# Antibody Fv design against a fungal CHY-type domain-containing protein

The target is a fungal CHY-type domain-containing protein: MASQSRSISSPPSPKAQTQSSDPQPTIHGISLTPLTQCAHWHSPLDIIAVKHACCRKFYACISCHNALETDHKPRVWEKKNWEEKAVFCGKCKRIWSVREYVNGENEEDGTPRCGDCGAGWNPGCKKHWGLYFDLEGGL

Starting Fv, numbered sequentially along each chain: VH: EVQLVQSGAEVKKPGESLKISCKGSGYTFRFSETGWVRQMPGKGLEWMGIIDPLDSETRYSPSFQGQVTISADKSISTAYLQWSSLKASDTAMYYCARLRVIGGQYWIDIWGQGTMVTVSS VL: DIQMTQSPSTLSASVGDRVTITCRASQSISDALAWYQQRPGKAPKLLIYKASTLKSGVPSRFSGSGSGTEFTLTISSLQPDDFATYYCQHFDSSTKQATFGQGTKVEIK

Predicted structure:
Amino acid sequence: MASQSRSISSPPSPKAQTQSSDPQPTIHGISLTPLTQCAHWHSPLDIIAVKHACCRKFYACISCHNALETDHKPRVWEKKNWEEKAVFCGKCKRIWSVREYVNGENEEDGTPRCGDCGAGWNPGCKKHWGLYFDLEGGL
Amino acid sequence: EVQLVQSGAEVKKPGESLKISCKGSGYTFRFSETGWVRQMPGKGLEWMGIIDPLDSETRYSPSFQGQVTISADKSISTAYLQWSSLKASDTAMYYCARLRVIGGQYWIDIWGQGTMVTVSS
Amino acid sequence: DIQMTQSPSTLSASVGDRVTITCRASQSISDALAWYQQRPGKAPKLLIYKASTLKSGVPSRFSGSGSGTEFTLTISSLQPDDFATYYCQHFDSSTKQATFGQGTKVEIK
């Protein structure tokens, strides 16, 4: 476990959030913040966790998944399963379907946003969508 | 600037074939479903069907199943509506529209400008 | 399946009037209702989704309300550009079918 690199995100969200008590998934990852930011990448907008098609567990990032799941390879969500609720907003704790997330180009400032709470999400995550979702329709 | 641009007006005779197009721009076309809506002269809006350009999965309104073909070419961001044999009753304005999922529900948020199809002998 | 019935079919009004259009669903659709405006010769334009949420750029004189089977679109002070036909619409996400109301034409008095 050698190459853990840390960007120290400044932190604190002392602000109490009222959270839904049902259904809250367990979010897996290394050194998580309350907003699901992990040790591998820190941006104020890195607040999404994704359920992985291979194991159906939520991870803060693909590197966290691969470090913690050593008995299988990651799989992508095929289009037929895009109605699965697999995208967790770290701010409001609501879970979105893959389709709603992939549809979501909220262009007010070019930043993807949670449709429920309006929190900005890191637009750079789109570069890694192919690690989670089948973007070519099985071709 | 998200937009849908449709092919131009068509004047046809009964029995002829026709394929009209709808090109999406300003968004990633293959990630959003595209629908088709008919409006006969002086009448309201009628749902025809929907296609997912990612894998070409289609769902037709029962009134239009077997009457038209909906297709897409995701490589050029274009959806199509097609008749193999037009009837005079196909005279109408045809709109394409983009659908989005917001709050777990589908919404038509952007419409094309429409394609007028006139079928007369 | 689900039918959408609008009333009135036609409405005459003057600039400045408060206008109310109703839409009834044949069974509960929760808040899964949208309102569209269609000016003569133009494509429809989304005004309101999720029963009461204004689309960005829509003037605040438009408002929507209702849930279940009864919905209203209100224009608080009618403007010249508001003389148009208005449609309510429900989309059934499971069948991927849209149902439109028959439309309400708002005409100058």
């Amino acid at each position: 476990m050698a190459s853990q690199s840390r960007s120290i995100s400044s932190p604190p969200s002392p602000k109490a959030q009222t959270q839904s008590s049902d259904p809250q998934p367990t979010i897996h990852g290394i050194s998580l913040t309350p907003l699901t930011q992990c040790a591998h990448w820190h941006s104020p907008l890195d607040i999404i966790a994704v359920k992985h098609a291979c194991c159906r567990k939520f991870y803060a990032c693909i590197s966290c998944h691969n470090a913690l799941e050593t008995d299988h390879k990651p799989r992508v969500w095929e289009k037929k399963n895009w109605e699965e609720k697999a995208v967790f907003c770290g701010k409001c704790k609501r879970i979105w379907s893959v389709r709603e997330y992939v549809n979501g180009e909220n262009e007010e400032d070019g930043t993807p946003r949670c449709g429920d709470c309006g929190a900005g999400w890191n637009p750079g995550c789109k570069k890694h969508w192919g690690l989670y979702f089948d973007l070519e329709g099985g071709l | 600037e998200v937009q849908l641009v449709q092919s131009g007006a068509e004047v046809k005779k009964p029995g002829e074939s026709l394929k009209i197009s709808c090109k999406g721009s300003g968004y990633t076309f293959r990630f959003s479903e595209t629908g088709w809506v008919r409006q006969m002269p002086g009448k309201g809006l009628e749902w025809m069907g929907i296609i997912d350009p990612l894998d070409s999965e289609t769902r037709y309104s029962p009134s239009f199943q077997g009457q038209v073909t909906i297709s897409a070419d995701k490589s050029i961001s274009t959806a199509y509506l097609q008749w193999s044999s037009l009837k005079a009753s196909d005279t109408a304005m045809y709109y394409c529209a983009r659908l989005r999922v917001i709050g777990g529900q589908y919404w038509i948020d952007i419409w094309g400008q429409g394609t007028m199809v006139t079928v007369s002998s | 399946d689900i039918q959408m019935t609008q009333s009135p079919s036609t409405l005459s009004a003057s600039v400045g009037d408060r206008v109310t259009i109703t839409c009834r669903a044949s069974q509960s659709i929760s808040d899964a209702l949208a309102w569209y405006q269609q000016r003569p010769g133009k494509a429809p334009k989304l005004l309101i989704y999720k029963a009461s949420t204004l689309k960005s750029g829509v003037p605040s004189r438009f408002s929507g309300s209702g849930s279940g089977t009864e919905f209203t679109l209100t224009i608080s002070s009618l403007q010249p550009d508001d003389f148009a036909t208005y449609y309510c619409q429900h989309f059934d996400s499971s069948t991927k079918q849209a149902t439109f109301g028959q439309g309400t034409k708002v005409e100058i008095k």

All structures and outcomes here are computed predictions of the binding interface, and none has been measured.

## CDR-H1 and CDR-H2

Trial 1 applies heavy-chain G26L/F31Y/D52G/L54I to the starting design. By the model, the variant is much less likely to bind, and it has no reliable placement on the target. Heavy-chain D52 had formed salt bridges with target K79 and R99, which glycine cannot do. Tyrosine also adds a hydroxyl where heavy-chain F31 lay against the hydrophobic target residues V102, W129 and L135. Either could be costly.

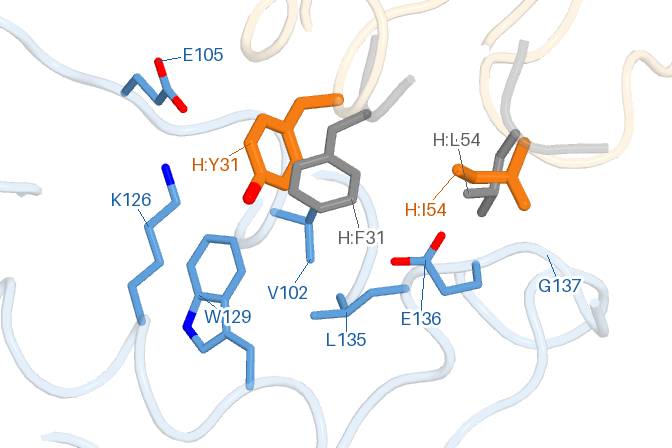
Heavy-chain F31Y/L54I overlaid on the earlier pose near target V102, W129 and L135, with old side chains gray, new ones orange and target residues blue. The close-ups each come from a single predicted structure, whose polar contacts are dashed; the text goes by what most predictions agree on, which may be fewer bonds.

Trial 2 combines heavy-chain F31M/E33W/G103S with light-chain K55R. The model rates this more likely to bind, and it becomes the running best. Flexible heavy-chain M31 keeps the phenylalanine's contacts, reaches target W82 and adds a backbone hydrogen bond to target R99. Light-chain R55 forms a salt bridge with target E107, where lysine had no steady partner. These gains may outweigh the salt bridge to target R99 that heavy-chain E33W gives up. Heavy-chain S103 retains the backbone hydrogen bond to target E100.

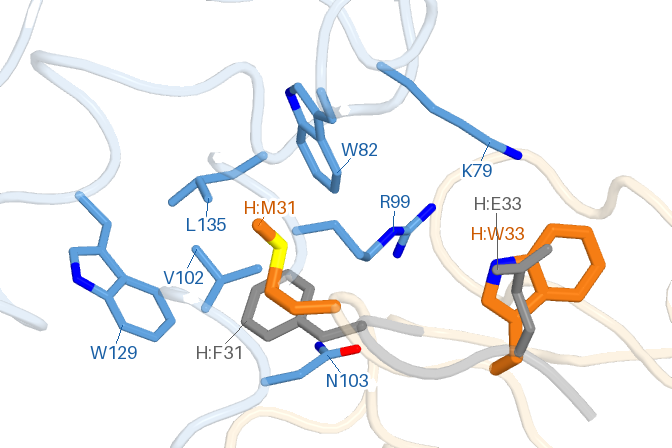
Heavy-chain F31M/E33W beside target W82, R99, V102 and W129.

In trial 3, heavy-chain T28S/R30Q/S32T and light-chain R55K leave the design less likely to bind, by the model. Heavy-chain R30 had a salt bridge with target E136 and a hydrogen bond to the backbone of target L135, whereas the shorter, neutral glutamine holds neither. Heavy-chain S28 still bonds to target E105 but, lacking threonine's methyl, loses target W129. Light-chain K55 keeps the salt bridge to target E107 with less close packing.

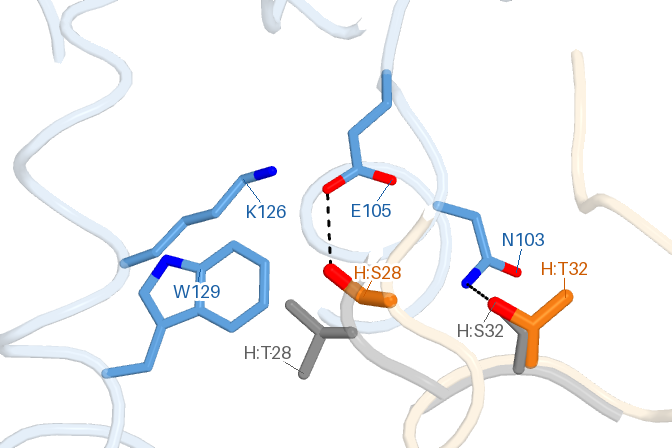
Heavy-chain T28S/S32T near target N103, E105 and W129.

Trial 4 makes heavy-chain S32T/L54I/I102T/I108V. Binding is predicted to be more likely, so all four substitutions enter the running best. Heavy-chain T32 keeps serine's hydrogen bond to target N103 and now also rests against it, plausibly through the added methyl. Heavy-chain I54 touches the same target residues as leucine: K79, W82 and L135 through G137. Heavy-chain positions 102 and 108 have little or no contact. Nearby, heavy-chain M31 gains target F133 and heavy-chain W33 settles against target R99, but no single substitution can take the credit.

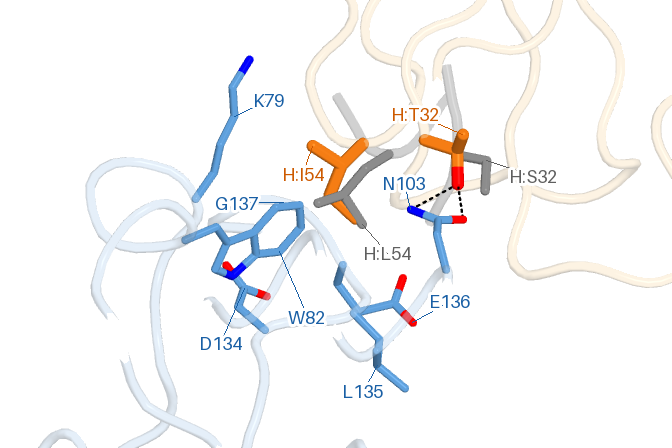
Heavy-chain L54I/S32T with target K79, W82, N103 and L135.

With heavy-chain T28N/M31F/T32S/I54Y, trial 5 is far less likely to bind in the model, which finds no dependable pose. Heavy-chain F31 and S32 were both accommodated in earlier designs, so suspicion falls on the other two. Tyrosine may be too bulky for the site by target W82 and L135, and asparagine lacks the methyl that threonine could offer target W129.

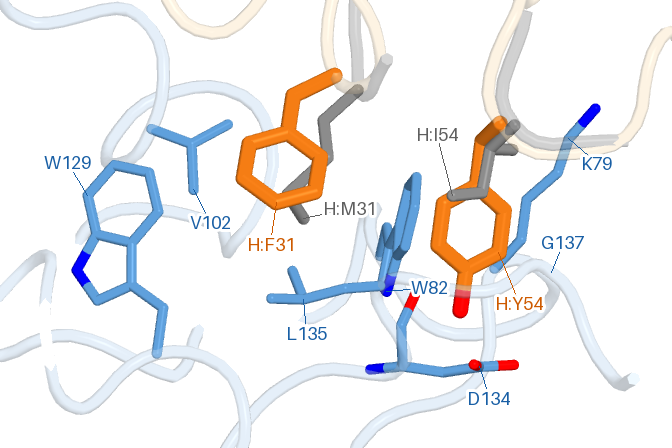
Heavy-chain I54Y/M31F superimposed on the earlier pose, near target W82, V102, W129 and L135.

## The loops around target K79 and R99

Trial 6 pairs heavy-chain D52T/T102S/S103K with light-chain S56T. The predicted likelihood of binding drops sharply, and the docking becomes uncertain. Threonine cannot replace the charge that heavy-chain D52 placed between target K79 and R99. Lysine also brings a long, positive side chain to heavy-chain position 103, whose backbone bonded to target E100. The other two positions only grazed the target.

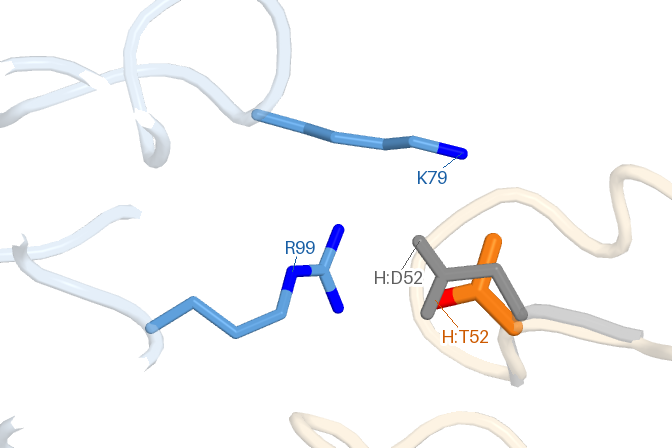
Heavy-chain D52T overlaid on the earlier pose beside target K79 and R99.

Trial 7 introduces heavy-chain M31W/D52S/S103T/Y106G, and the model finds it much less likely to bind. No trustworthy pose emerges. The aspartate's salt bridges are again impossible, and glycine removes the tyrosine that lay against target R99 and hydrogen-bonded to target E83. Tryptophan may also crowd the space methionine filled among target W82, V102 and F133.

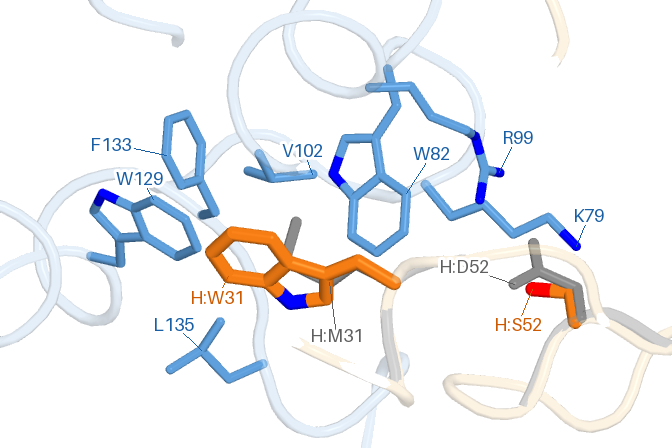
Heavy-chain M31W/D52S placed on the earlier pose near target K79, W82, R99 and F133.

Heavy-chain M31F/I54L/V101I/D109L, in trial 8, is less likely to bind than the running best, according to the model. Heavy-chain F31 touches target W129 and L135 but loses target F133, while heavy-chain L54 loses target L135 and G137. Heavy-chain T28 and R30 also lose packing, suggesting that this part of the interface sits less snugly. Heavy-chain I101 lies against target R99 and E100 as valine did, and heavy-chain D109L removes a negative charge near target E107.

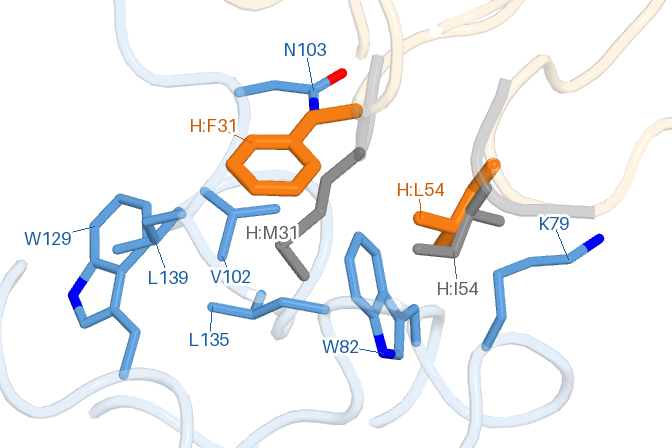
Heavy-chain M31F/I54L among target K79, W82, V102, W129 and L135.

Trial 9 tests heavy-chain M31Q/T32H/E57Q with light-chain S56A. By the model, binding becomes far less likely, with no settled orientation. Glutamine is close to methionine in size, but its polar amide probably suits the hydrophobic site at target W82, V102 and F133 poorly. Histidine is bulkier than the threonine that met target N103, and heavy-chain E57Q removes a charge that paired with target K79.

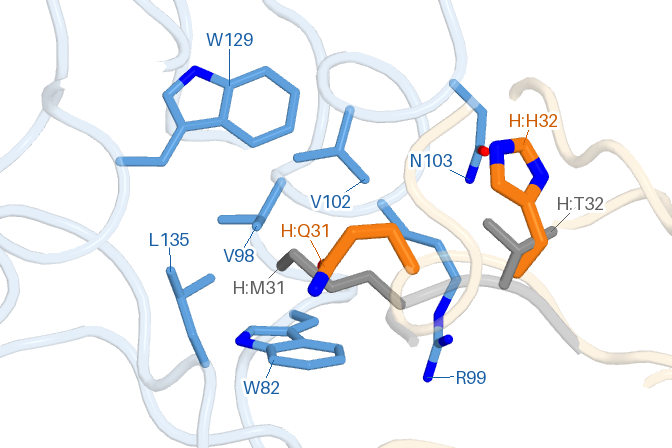
Heavy-chain M31Q/T32H overlaid on the earlier pose near target W82, V102 and N103.

For trial 10 the substitutions are heavy-chain I54Y/D55Q/S103N. This variant is predicted to be much less likely to bind, and its position on the target is unresolved. Heavy-chain D55Q takes away another of the salt bridges to target K79. Tyrosine at heavy-chain position 54 has now accompanied a lost pose twice, consistent with limited room, though it has never been tried alone.

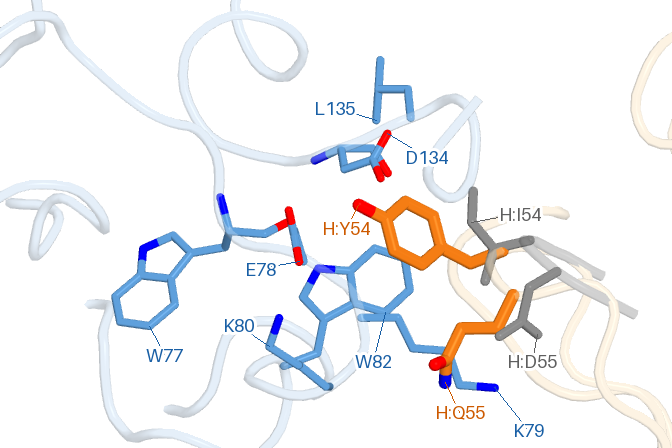
Heavy-chain I54Y/D55Q superimposed on the earlier pose by target K79, W82 and L135.

Trial 11, heavy-chain T28D/D52Y/T102A, also comes out far less likely to bind in the model and cannot be placed reliably. Heavy-chain D28 puts a charge where threonine touched target W129. Heavy-chain D52 has now been replaced by glycine, threonine, serine and tyrosine, each time in a variant without a clear pose. That range of sizes suggests the missing charge is the shared problem.

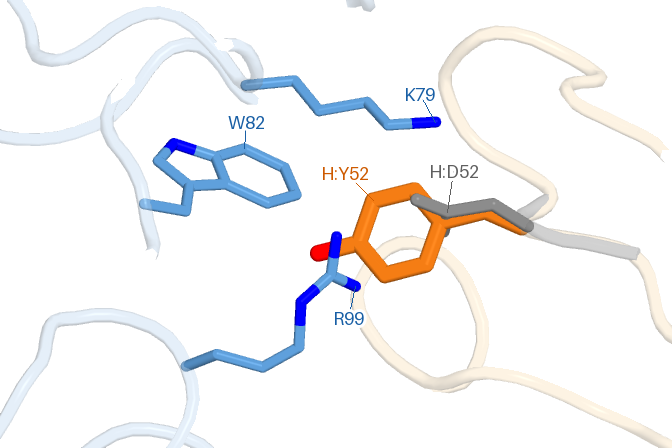
Heavy-chain D52Y overlaid on the earlier pose near target K79, W82 and R99.

## CDR-H3 and the light chain

Trial 12 brings together heavy-chain W107F/D109L and light-chain A32S. The model judges it more likely to bind, making it the running best. Heavy-chain D109 had sat close to the like-charged target E107. Leucine removes that repulsion and rests against the glutamate instead. The other two positions have no steady target contact before or after. Elsewhere, heavy-chain T28 gains contact with target V102 and a backbone hydrogen bond to target E105, while heavy-chain Y106 loses its contacts. Charge relief is a plausible cause, although the same substitution did not rescue trial 8.

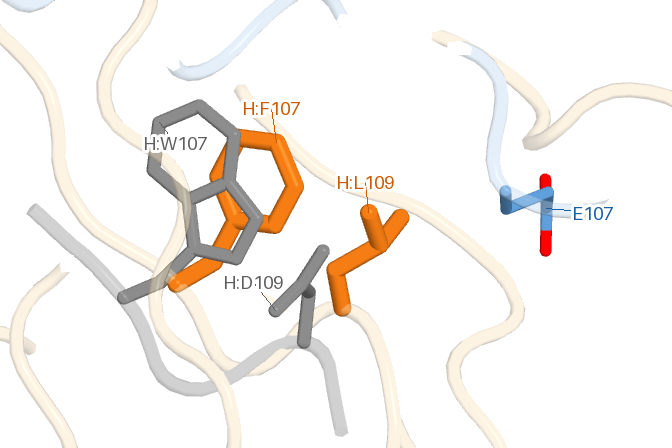
Heavy-chain D109L/W107F with target E107.

In trial 13, heavy-chain I54L/L99R/G104Y joins light-chain R55L. Predicted binding is much less likely, and no convincing complex forms. Light-chain L55 cannot make the salt bridge to target E107. Tyrosine adds a large ring to the CDR-H3 tip, where glycine's backbone bonded to target E100, and arginine adds charge at a position that only brushed target N103. Their separate effects are unknown.

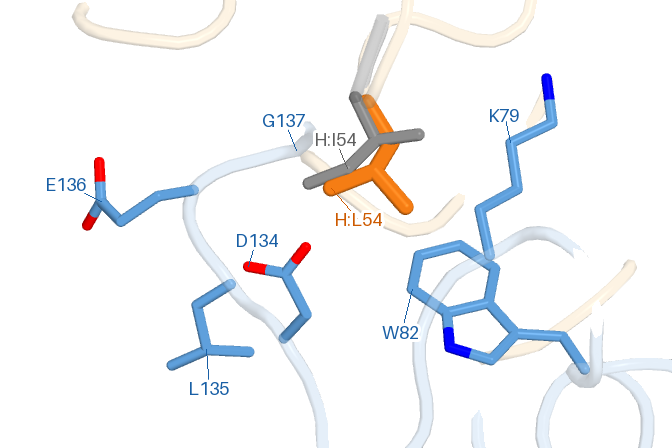
Heavy-chain I54L placed on the earlier pose among target K79, W82, L135 and E136.

Trial 14 uses heavy-chain R100G/S103G and light-chain R55K, which the model considers less likely to bind. Heavy-chain R100 had lain against target N103 and hydrogen-bonded to its backbone, whereas glycine hardly reaches it. Heavy-chain G103 keeps the backbone bond to target E100 but lacks the hydroxyl that could bond to target R94. This time light-chain K55 loses the salt bridge to target E107 altogether.

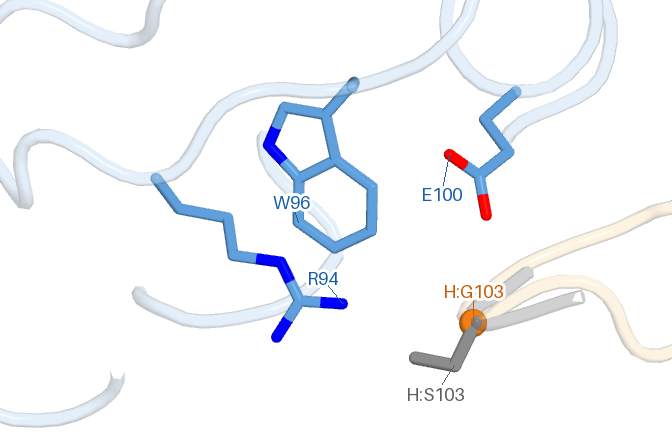
Heavy-chain S103G beside target R94, W96 and E100.

## CDR-H1 and the CDR-H3 tip

Heavy-chain Y27S/M31A/W33F makes trial 15 far less likely to bind, by the model, and leaves its pose in doubt. All three side chains shrink. Alanine probably cannot span target W82, V102 and F133 as methionine did, and phenylalanine offers target R99 a smaller ring than tryptophan. Heavy-chain Y27 had little contact with the target but may have supported its own loop.

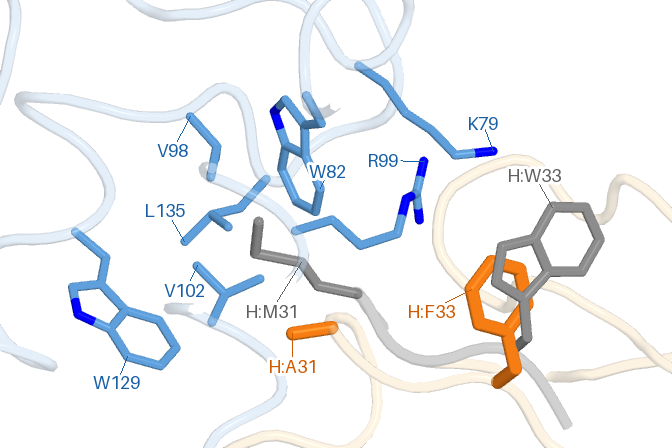
Heavy-chain M31A/W33F near target W82, R99 and V102.

Trial 16 makes heavy-chain Y27F/V101I/T102K/G104V. The model rates it much less likely to bind, though it still yields a pose. Heavy-chain I101 keeps its packing but loses the backbone hydrogen bond to target N103. Heavy-chain K102 reaches target G115, and heavy-chain V104 still bonds to target E100. Farther away, heavy-chain R30 loses its bonds to target L135 and E136. A shifted fit could be responsible, but the contacts do not fully explain so large a drop.

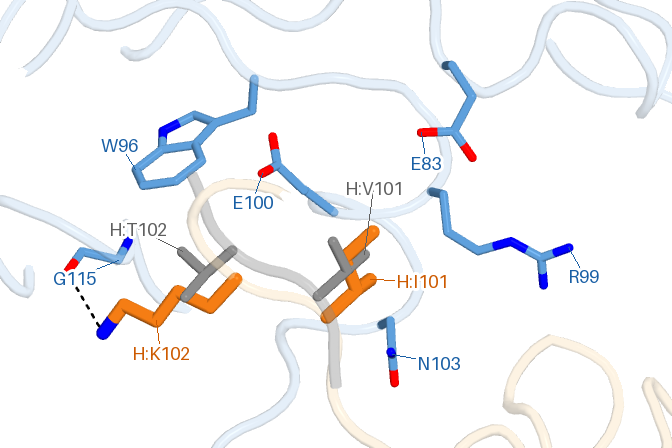
Heavy-chain V101I/T102K near target R99, E100, N103 and G115.

## What this target wants from a binder

The overall best is the design from trial 12, which the model finds far more likely to bind than the start, with a confidently predicted interface. It carries heavy-chain F31M/S32T/E33W/L54I/I102T/G103S/W107F/I108V/D109L and light-chain A32S/K55R.

Final sequence: VH: EVQLVQSGAEVKKPGESLKISCKGSGYTFRMTWTGWVRQMPGKGLEWMGIIDPIDSETRYSPSFQGQVTISADKSISTAYLQWSSLKASDTAMYYCARLRVTSGQYFVLIWGQGTMVTVSS VL: DIQMTQSPSTLSASVGDRVTITCRASQSISDSLAWYQQRPGKAPKLLIYKASTLRSGVPSRFSGSGSGTEFTLTISSLQPDDFATYYCQHFDSSTKQATFGQGTKVEIK

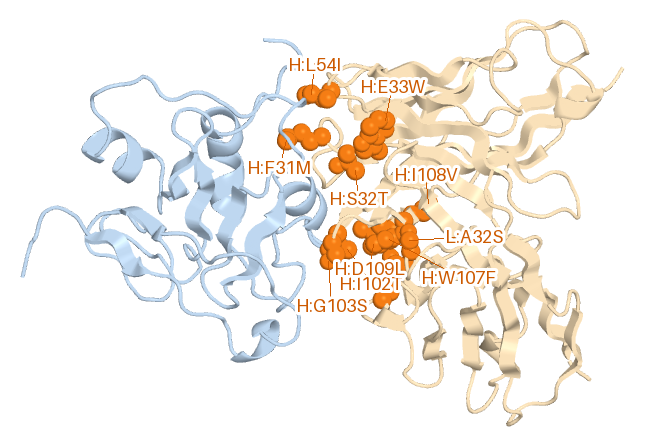
The final complex, with the target pale blue, the binder pale orange and side chains that differ from the start as orange spheres.

The predictions favor matching the target's charges locally. Heavy-chain D52, D55 and E57 surround target K79, with D52 also reaching target R99. Heavy-chain R30 pairs with target E136. Target E107 is best met by light-chain R55 and an uncharged leucine at heavy-chain position 109.

The hydrophobic surface around target W82, V102, W129, F133 and L135 appears to prefer medium-sized side chains: methionine at heavy-chain position 31, isoleucine at 54 and threonine at 28. Along the target helix, heavy-chain T32, R100 and V101 hold target N103, while small heavy-chain S103 and G104 present their backbones to target E100.

The predictions argue against neutralizing the CDR-H2 acids, replacing either salt-bridging arginine, putting a polar, tiny or oversized residue at heavy-chain position 31, or adding bulk at heavy-chain positions 54, 103 and 104. Because every trial changed several residues together, these preferences remain inferences.